Target, a phage-related protein: MDDDEDIIEIPLRPLVWMGDSLKNIRSFPEDVRASLGYSLQLVQAGETPMDAKLFKGVGSSVYEIVKRYDTDTYRAVYAVKIGEKIYVLHVFQKKSKQGIKTPQADVDLIKQRYKDAVAREKQQ

Starting binder, a nanobody (VHH): QVQLVESGGGLVQPRGSLRLSCAASGFSISDYPMSWYRQAPGKEREMVSTINEWELYTNYSDSVKGRFTISRDNAKNTVYLHMNSLKPEDTAVYYCNAKGFPGLPWGQGTQVTVSS

Modelled complex:
Amino acid sequence: MDDDEDIIEIPLRPLVWMGDSLKNIRSFPEDVRASLGYSLQLVQAGETPMDAKLFKGVGSSVYEIVKRYDTDTYRAVYAVKIGEKIYVLHVFQKKSKQGIKTPQADVDLIKQRYKDAVAREKQQ
Amino acid sequence: QVQLVESGGGLVQPRGSLRLSCAASGFSISDYPMSWYRQAPGKEREMVSTINEWELYTNYSDSVKGRFTISRDNAKNTVYLHMNSLKPEDTAVYYCNAKGFPGLPWGQGTQVTVSS
């Protein structure tokens, strides 16, 4: 087996779930949970997942992972430059009938949690 | 000092069950994916199972799917491997480790022996 060659000692950055983000991801379909979880582990290893894109208008180095499942998308928004940790700011489902743009309520929550993460990092 | 201590191995008959434990000290497992590996005499160490730190996914080698279950208890800083329907091919020393922790030493492992 190649498992010993797959034991690479790559440090993983700690990850913080803001607010109800972990609760939300646990409510998603199993395939979505596993896929998002794997993508977030890649982020911890210092990679940008192929399905991640820059999330503008909130702060420095904020990204969004987008997973399609059935007719909806499932999204995880995270920040990589607030400190040494990864902050998952918001995790939510976006139904296809809601159009293309992220709903303003979700944007406002992401902005607030970005500020909260900055404040939390300064207390550390 | 950081340490992993495996336990729970033993001699068991075919189709028997065992529960292995991996107790960590000197660091918190809550930040790391945890894996079980096994090594039979004369063979290379192979991955058996992995559970990620948020319990969003688990992975199993084909040889153990449906028979073994990995779990973790972060409050006890411990990872488990529940082994059911054991076969002679499962005979090995079992080890745990954390992914993404450079320099974490392997433990001594725990011997599982399946014989009639």
């Amino acid at each position: 087996m190649d498992d010993d060659e797959d034991i690479i000692e790559i440090p993983l950055r700690p990850l913080v779930w803001m607010g109800d983000s972990l609760k939300n991801i646990r409510s998603f379909p199993e395939d979505v949970r596993a896929s998002l979880g794997y993508s977030l582990q890649l982020v911890q290893a210092g990679e940008t997942p192929m399905d991640a894109k820059l999330f503008k208008g909130v702060g420095s180095s904020v990204y969004e992972i987008v997973k399609r499942y059935d007719t909806d998308t499932y999204r995880a928004v995270y920040a990589v430059k607030i400190g040494e940790k990864i902050y998952v700011l918001h995790v939510f489902q976006k139904k296809s009938k809601q159009g293309i743009k992220t709903p303003q309520a979700d944007v406002d929550l992401i902005k607030q949690r970005y500020k909260d993460a900055v404040a939390r990092e300064k207390q550390q | 000092q950081v340490q992993l201590v495996e336990s729970g191995g033993g001699l068991v008959q075919p189709r028997g069950s065992l529960r292995l434990s991996c107790a960590a000290s000197g660091f918190s497992i809550s930040d790391y994916p945890m894996s079980w590996y096994r090594q039979a005499p004369g063979k290379e160490r192979e991955m058996v199972s992995t559970i990620n730190e948020w319990e969003l996914y688990t992975n199993y080698s084909d040889s153990v799917k449906g028979r073994f279950t990995i779990s973790r208890d972060n409050a006890k800083n411990t990872v488990y491997l529940h082994m059911n329907s054991l076969k002679p091919e499962d005979t090995a020393v079992y080890y745990c480790n954390a992914k993404g922790f450079p320099g974490l030493p392997w433990g001594q492992g725990t011997q599982v022996t399946v014989s009639s």

The site combines a helical surface of the target, including Ala34, Gly37 and Tyr38, with a strand carrying Leu15 and Trp17 and an N-terminal loop running through Leu12. The binder's CDR2 covers the helices and strand, while CDR1 and CDR3 meet the loop. Numbering is sequential along each chain rather than by an antibody scheme.

Structures and effects on binding are computed, not measured, and each outcome reflects how a structure prediction model judges the interface. Every step edits the best design so far, called the parent sequence.

## Step 1: P33F

The binder's Pro33, in CDR1, rests against target Leu12. Phenylalanine here is predicted to diminish binding greatly and is dropped. The variant cannot be placed reliably, perhaps because the ring is too large for this spot.

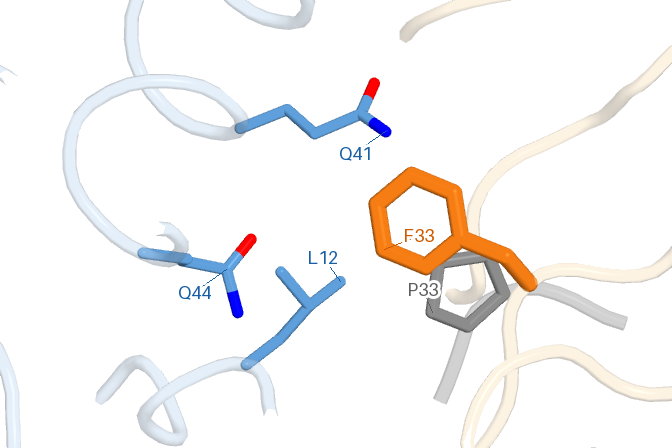
P33F near target Leu12, Gln41 and Gln44, with the old side chain gray, the new one orange and target residues blue. Throughout, dashed lines are the polar contacts of just the one model drawn; the text counts only contacts that most of the models share.

## Step 2: P33Q+W54T+P102V

Binder Pro33 and Pro102 touch target Leu12 and Pro11 respectively, while binder Trp54 lies against target Leu15, Trp17, Leu40 and Gln44. The modelled interface deteriorates sharply, so the parent sequence stays. No dependable binding mode emerges. Losing tryptophan's broad nonpolar surface is one plausible cause.

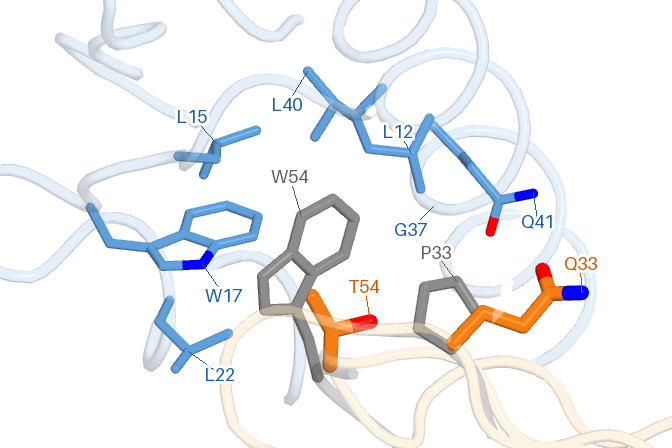
W54T and P33Q laid onto the parent sequence's pose, near target Leu12, Leu15 and Trp17.

## Step 3: Y57F

In CDR2, Tyr57 covers target Ala34, Gly37 and Tyr38 and hydrogen-bonds to target Gln41. Removing its hydroxyl is predicted to boost binding, and Y57F enters the parent sequence.

Phe57 covers the same patch without the hydrogen bond, and binder Trp54 loses contact with target Leu40. Alanine and glycine leave a flat stretch of helix where a ring can lie. The hydroxyl may have cost more to remove from water than its bond repaid.

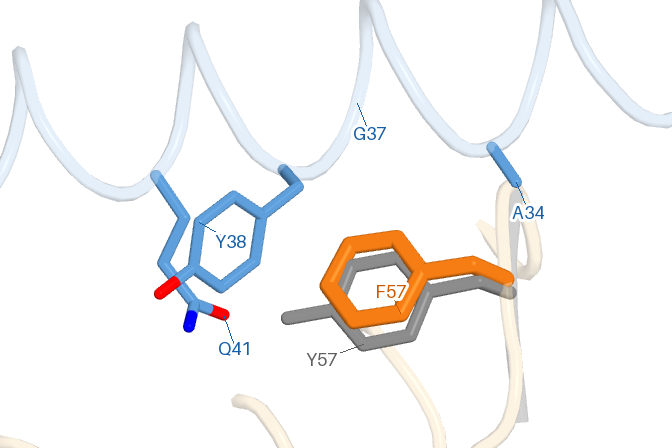
Y57F beside target Ala34, Gly37, Tyr38 and Gln41.

## Step 4: L56F+F57W+F101L+P102V

Binder Leu56 nestles among target Trp17, Ile25, Arg33 and Gly37, beside binder Phe57. In CDR3, Phe101 grazes target Glu9 and Pro102 meets target Pro11. This set comes out far behind in the prediction and is discarded. Its placement is uncertain, and enlarging neighbouring CDR2 side chains may crowd the helix.

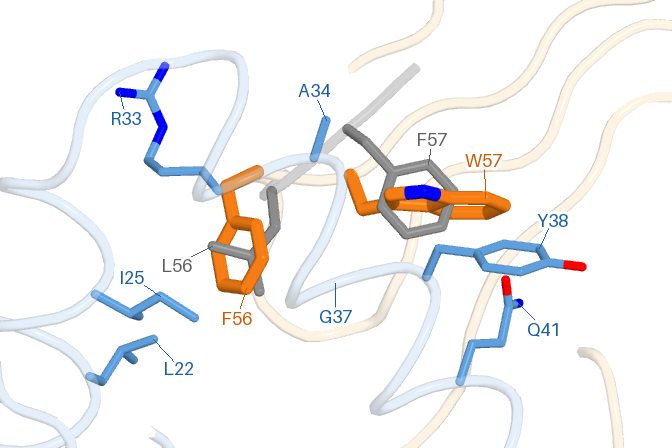
L56F and F57W near target Ile25, Arg33, Gly37 and Tyr38.

## Step 5: E53Q+K99R+G103Q

The binder's Glu53 hydrogen-bonds to target Gln44, its Lys99 brushes target Glu9, Leu12 and Gln41, and its Gly103 has no lasting contact. The modelled interface improves, and all three edits are carried forward.

Gln53 keeps the hydrogen bond, Arg99 forms a salt bridge with target Glu9, and Gln103 stays free. Binder Pro33 and Asn52 now engage target Gln41, and binder Trp54 regains target Leu40. Arginine's reach and the removal of a negative charge may suit the target's acidic N-terminus, though no edit is tested alone.

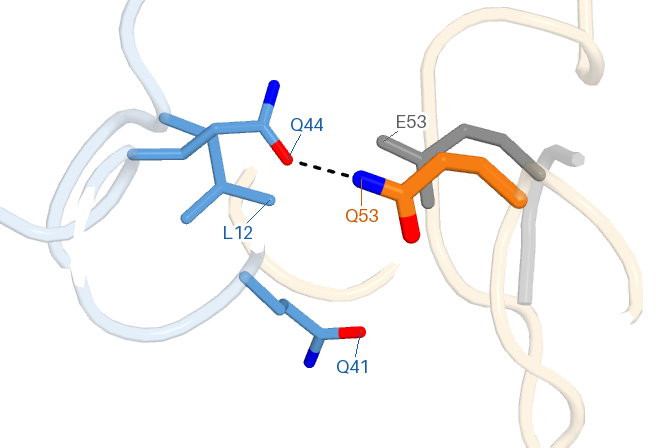
E53Q with target Leu12, Gln41 and Gln44.

## Step 6: P33L+L56V+L104V

Binder Pro33 now touches target Leu12 and Gln41. Binder Leu56 contacts target Ile25, Arg33 and Gly37 and shares a backbone hydrogen bond with target Ala34, while binder Leu104 has no regular partner. The edits are predicted to diminish binding severely and are left behind. No convincing complex forms. Valine may be too short at position 56, but the effects cannot be separated.

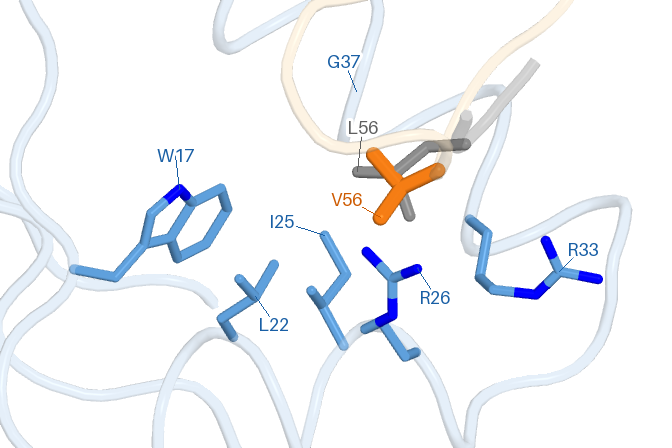
L56V among target Trp17, Ile25, Arg33 and Gly37.

## Step 7: F57R+G100F+L104G

The binder's Phe57 covers the helix patch, its Gly100 backbone hydrogen-bonds to target Glu9, and its Leu104 is unengaged. The variant falls far behind in the prediction and is dropped. It finds no reliable position, possibly because arginine brings charge to a nonpolar patch or phenylalanine obstructs CDR3's close approach.

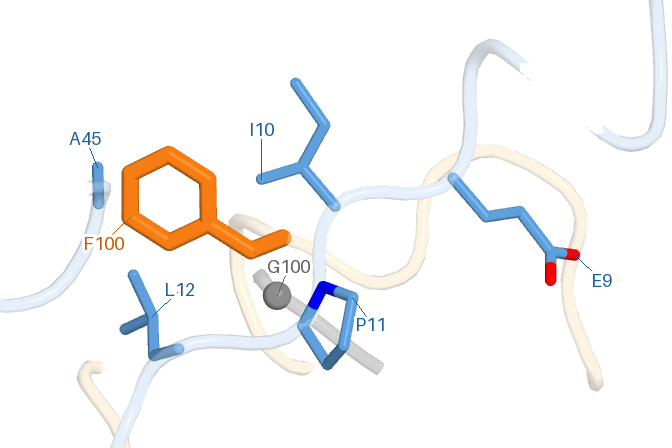
G100F near target Glu9, Ile10, Pro11 and Leu12.

## Step 8: I29F

Ile29, in CDR1, makes no persistent target contact. With phenylalanine, predicted binding is essentially unchanged, and the parent sequence stays. The new ring also remains off the target. Binder Pro33 loses target Gln41 and binder Leu56 loses its backbone bond, at no evident cost.

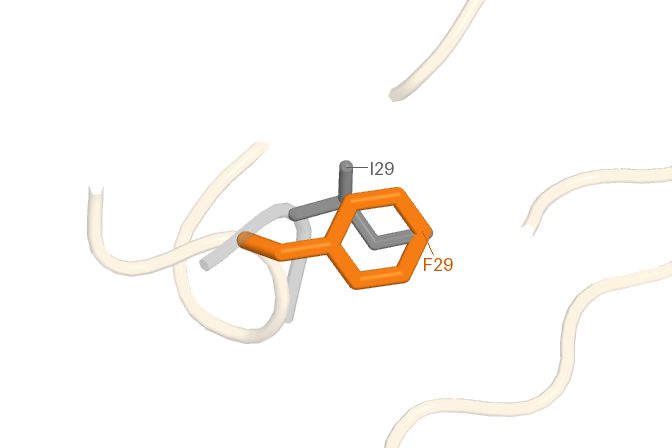
I29F, with no target residue close enough to draw.

## Step 9: P33L

This edit replaces only binder Pro33, which leans on target Leu12 and Gln41. The modelled interface deteriorates greatly, and the edit is not kept.

The binder shifts, and Leu33 only skims target Gln41. Binder Asn52 and Leu56 lose their hydrogen bonds, and the latter also leaves target Gly37. In this sequence context, leucine seems to disturb how CDR2 sits.

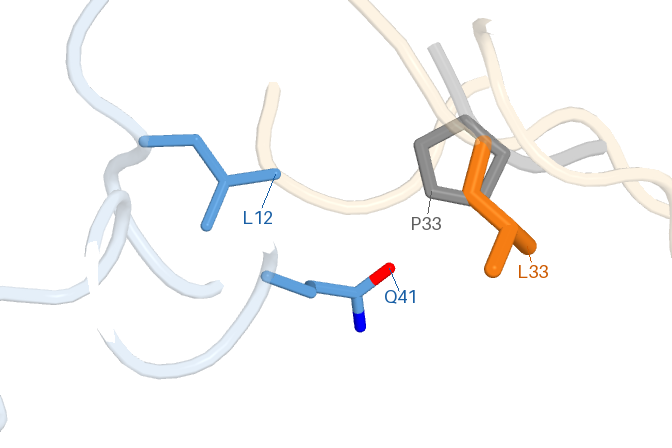
P33L beside target Leu12 and Gln41.

## Step 10: P33T+W54L+L56F+G100M

Binder Pro33, Trp54, Leu56 and Gly100 span the site, with partners including target Leu12, Trp17, Ile25 and Glu9 respectively. Replacing them is predicted to diminish binding steeply, so the set is discarded. Without a trustworthy complex, lost tryptophan contacts and crowding at positions 56 and 100 are only candidate explanations.

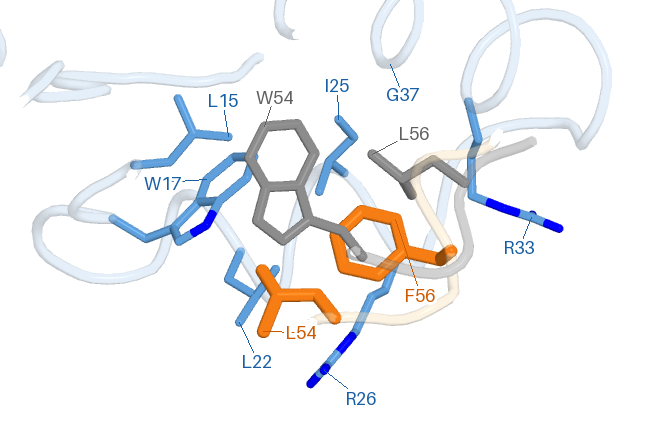
W54L and L56F near target Leu15, Trp17, Leu22 and Ile25.

## Step 11: T58M

Thr58, in CDR2, has no stable partner on the target. Methionine comes out about level in the prediction and is not adopted. It makes no lasting contact either, which probably explains the neutral result.

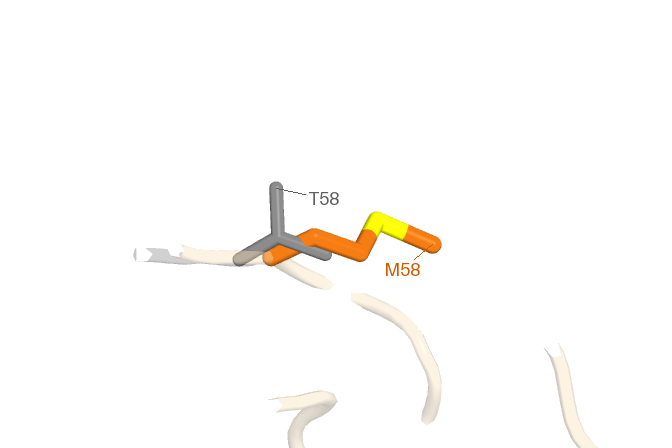
T58M, with no target residue within drawing range.

## Step 12: P33M+F57N+R99N+F101L

On the binder, Pro33 meets target Leu12 and Gln41, Phe57 covers the helix, Arg99 pairs with target Glu9, and Phe101 grazes that same glutamate. The modelled interface deteriorates badly, leaving the parent sequence in place. No clear binding mode appears, perhaps because asparagine supplies neither the ring at 57 nor the charge at 99.

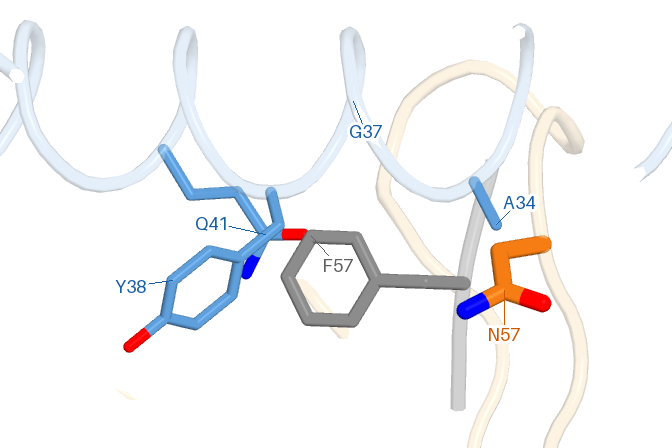
F57N facing target Ala34, Gly37, Tyr38 and Gln41.

## Step 13: F101L

Binder Phe101 makes only glancing contact with target Glu9. Leucine leaves predicted binding about the same and is not carried forward.

Leu101 touches just as lightly. Binder Gly100 gains a backbone hydrogen bond with target Leu12, which may offset the loss of the binder's Arg99 salt bridge and Leu56 backbone bond.

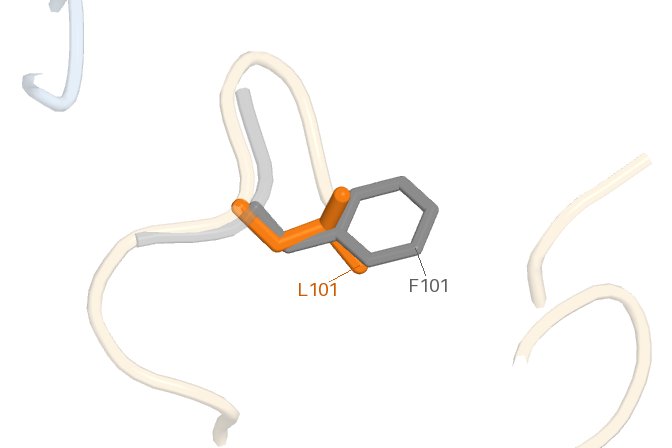
F101L, with no target residue near enough to show.

## Step 14: W54L+F57Y+G100E

The binder's Trp54 lies against the target strand, its Phe57 covers the helix, and its Gly100 bonds to target Glu9. The combination comes out far behind in the prediction and is dropped. Its position is unresolved. Tyrosine has already trailed phenylalanine at 57, while removing tryptophan and placing an acid near target Glu9 may add to the cost.

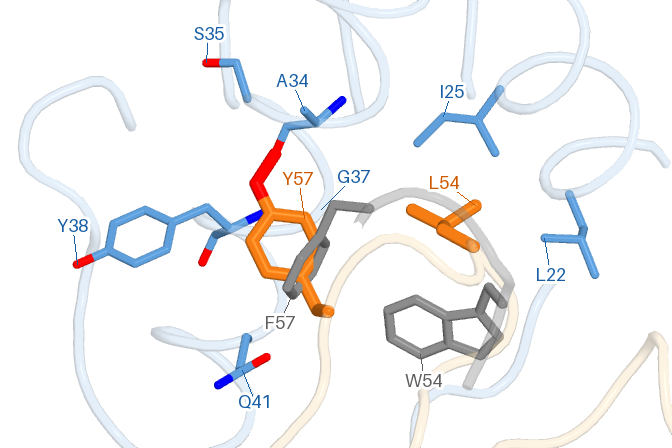
W54L and F57Y near target Leu22, Ile25, Gly37 and Tyr38.

## Step 15: F57I

Binder Phe57 sits over target Ala34, Gly37 and Tyr38. Isoleucine is predicted to diminish binding greatly, so phenylalanine stays.

Ile57 touches the same residues, and binder Trp54 gains target Gly37 and Gln41. However, the binder loses its Arg99 salt bridge, its Leu56 backbone bond and its Pro33 contact with target Gln41. A branched side chain apparently seats the binder less well than a flat ring, even though both are nonpolar.

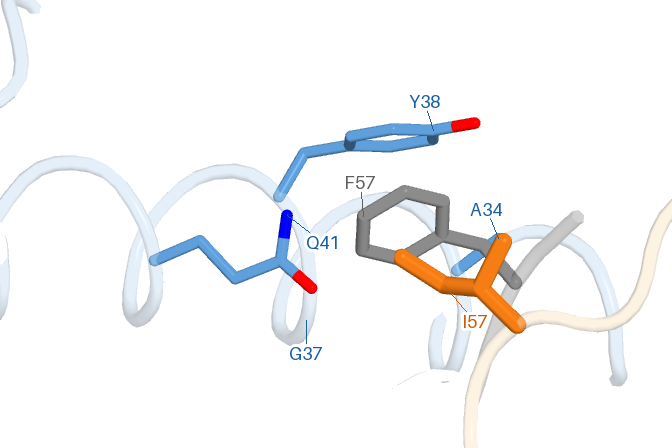
F57I over target Ala34, Gly37, Tyr38 and Gln41.

## Step 16: P33L+N52L+F57A+L104I

Binder Pro33 and Asn52 both engage target Gln41, binder Phe57 covers the helix, and binder Leu104 is free. The modelled interface deteriorates sharply, and the set is discarded.

The binder moves. Its Leu33 keeps proline's partners, its Ala57 gives up target Gly37, and its Leu52 meets target Gly37 and Tyr38. Binder Trp54 trades target Leu40 and Gln44 for Leu22. These contacts probably cannot replace the missing ring.

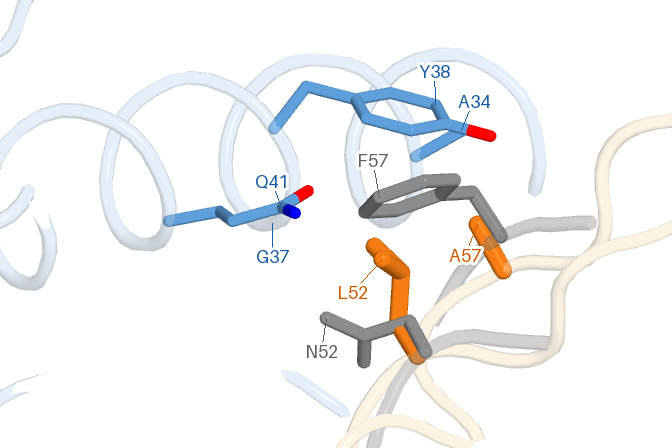
F57A and N52L beside target Ala34, Gly37, Tyr38 and Gln41.

## Step 17: F57L+G100H+L104G

These edits replace the binder's Phe57 on the helix, its Gly100 beside target Glu9, and its unengaged Leu104. The variant lands far behind in the prediction and is not kept.

In a shifted complex, Leu57 misses target Gly37 and His100 rests on target Leu12. The Arg99 salt bridge breaks, and binder Pro102 leaves target Pro11. Both the lost ring and the added bulk at 100 may contribute.

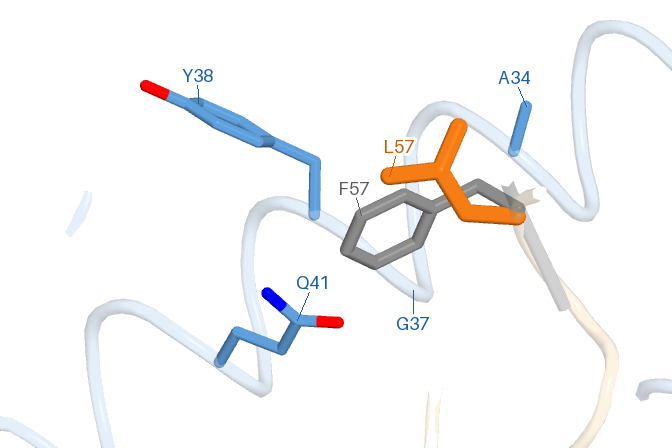
F57L near target Ala34, Gly37, Tyr38 and Gln41.

## Step 18: S28T+P33L+T58M+P102R

Binder Ser28 and Thr58 have no lasting contacts, binder Pro33 touches target Leu12 and Gln41, and binder Pro102 meets target Pro11. Together, the edits are predicted to boost binding, and all join the parent sequence.

Leu33 only brushes proline's former partners, and the other new residues have no regular contacts. Binder Arg99 now lies against target Leu12 and hydrogen-bonds to the backbone of target Ile10. Binder Trp54 exchanges target Leu40 and Gln44 for Leu22, and binder Asn52 loses its hydrogen bond.

Alone, P33L fares far worse and T58M is neutral, so context matters. Replacing Pro102 might let CDR3 resettle, but the contacts do not establish which edit helps.

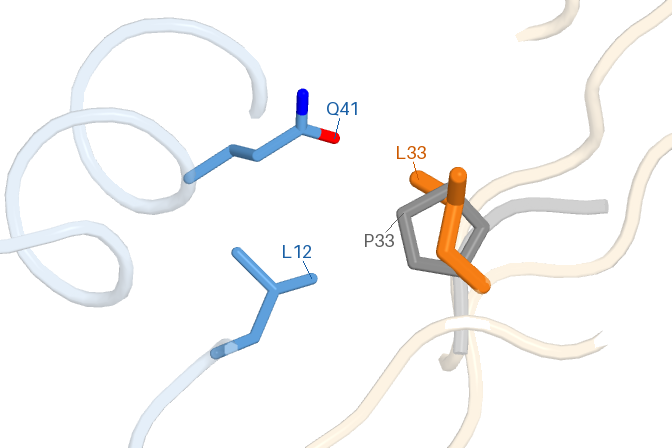
P33L with target Leu12 and Gln41.

## The resulting design

The best design comes from step 18: QVQLVESGGGLVQPRGSLRLSCAASGFTISDYLMSWYRQAPGKEREMVSTINQWELFMNYSDSVKGRFTISRDNAKNTVYLHMNSLKPEDTAVYYCNARGFRQLPWGQGTQVTVSS

It carries S28T+P33L+E53Q+Y57F+T58M+K99R+P102R+G103Q and comes out far ahead of the start in the prediction, with a confidently modelled interface.

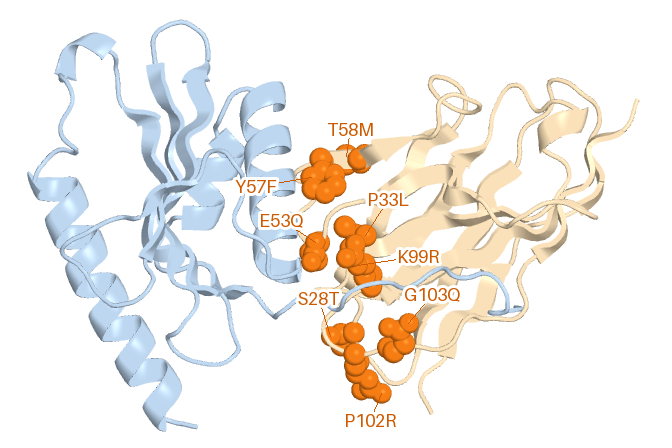
The whole final complex, with the target pale blue, the binder pale orange and side chains that differ from the start as orange spheres.

## What this target wants

The predictions favor a nonpolar core in CDR2. Binder Trp54 lies against target Leu15, Trp17 and Leu22, binder Leu56 fits beside target Ile25, and binder Phe57 covers target Ala34, Gly37 and Tyr38. The evidence is clearest at 57, where single edits put phenylalanine ahead of tyrosine and far ahead of isoleucine. Positions 54 and 56 change only alongside other edits, so their preferences are less certain.

Around that core, the favored design has a polar Gln53 for target Gln44 and a long, positive Arg99 for target Glu9. The backbones of binder Gly100 and Phe101 hydrogen-bond to target Leu12, while the side chain at 101 tolerates leucine in the one context where that edit is tested alone.

The predictions argue against shrinking binder Trp54, resizing Leu56, replacing Phe57 or adding a side chain at Gly100. Binder position 33 calls for caution: replacing its proline usually accompanies a large predicted loss, and leucine comes out ahead in only one combination.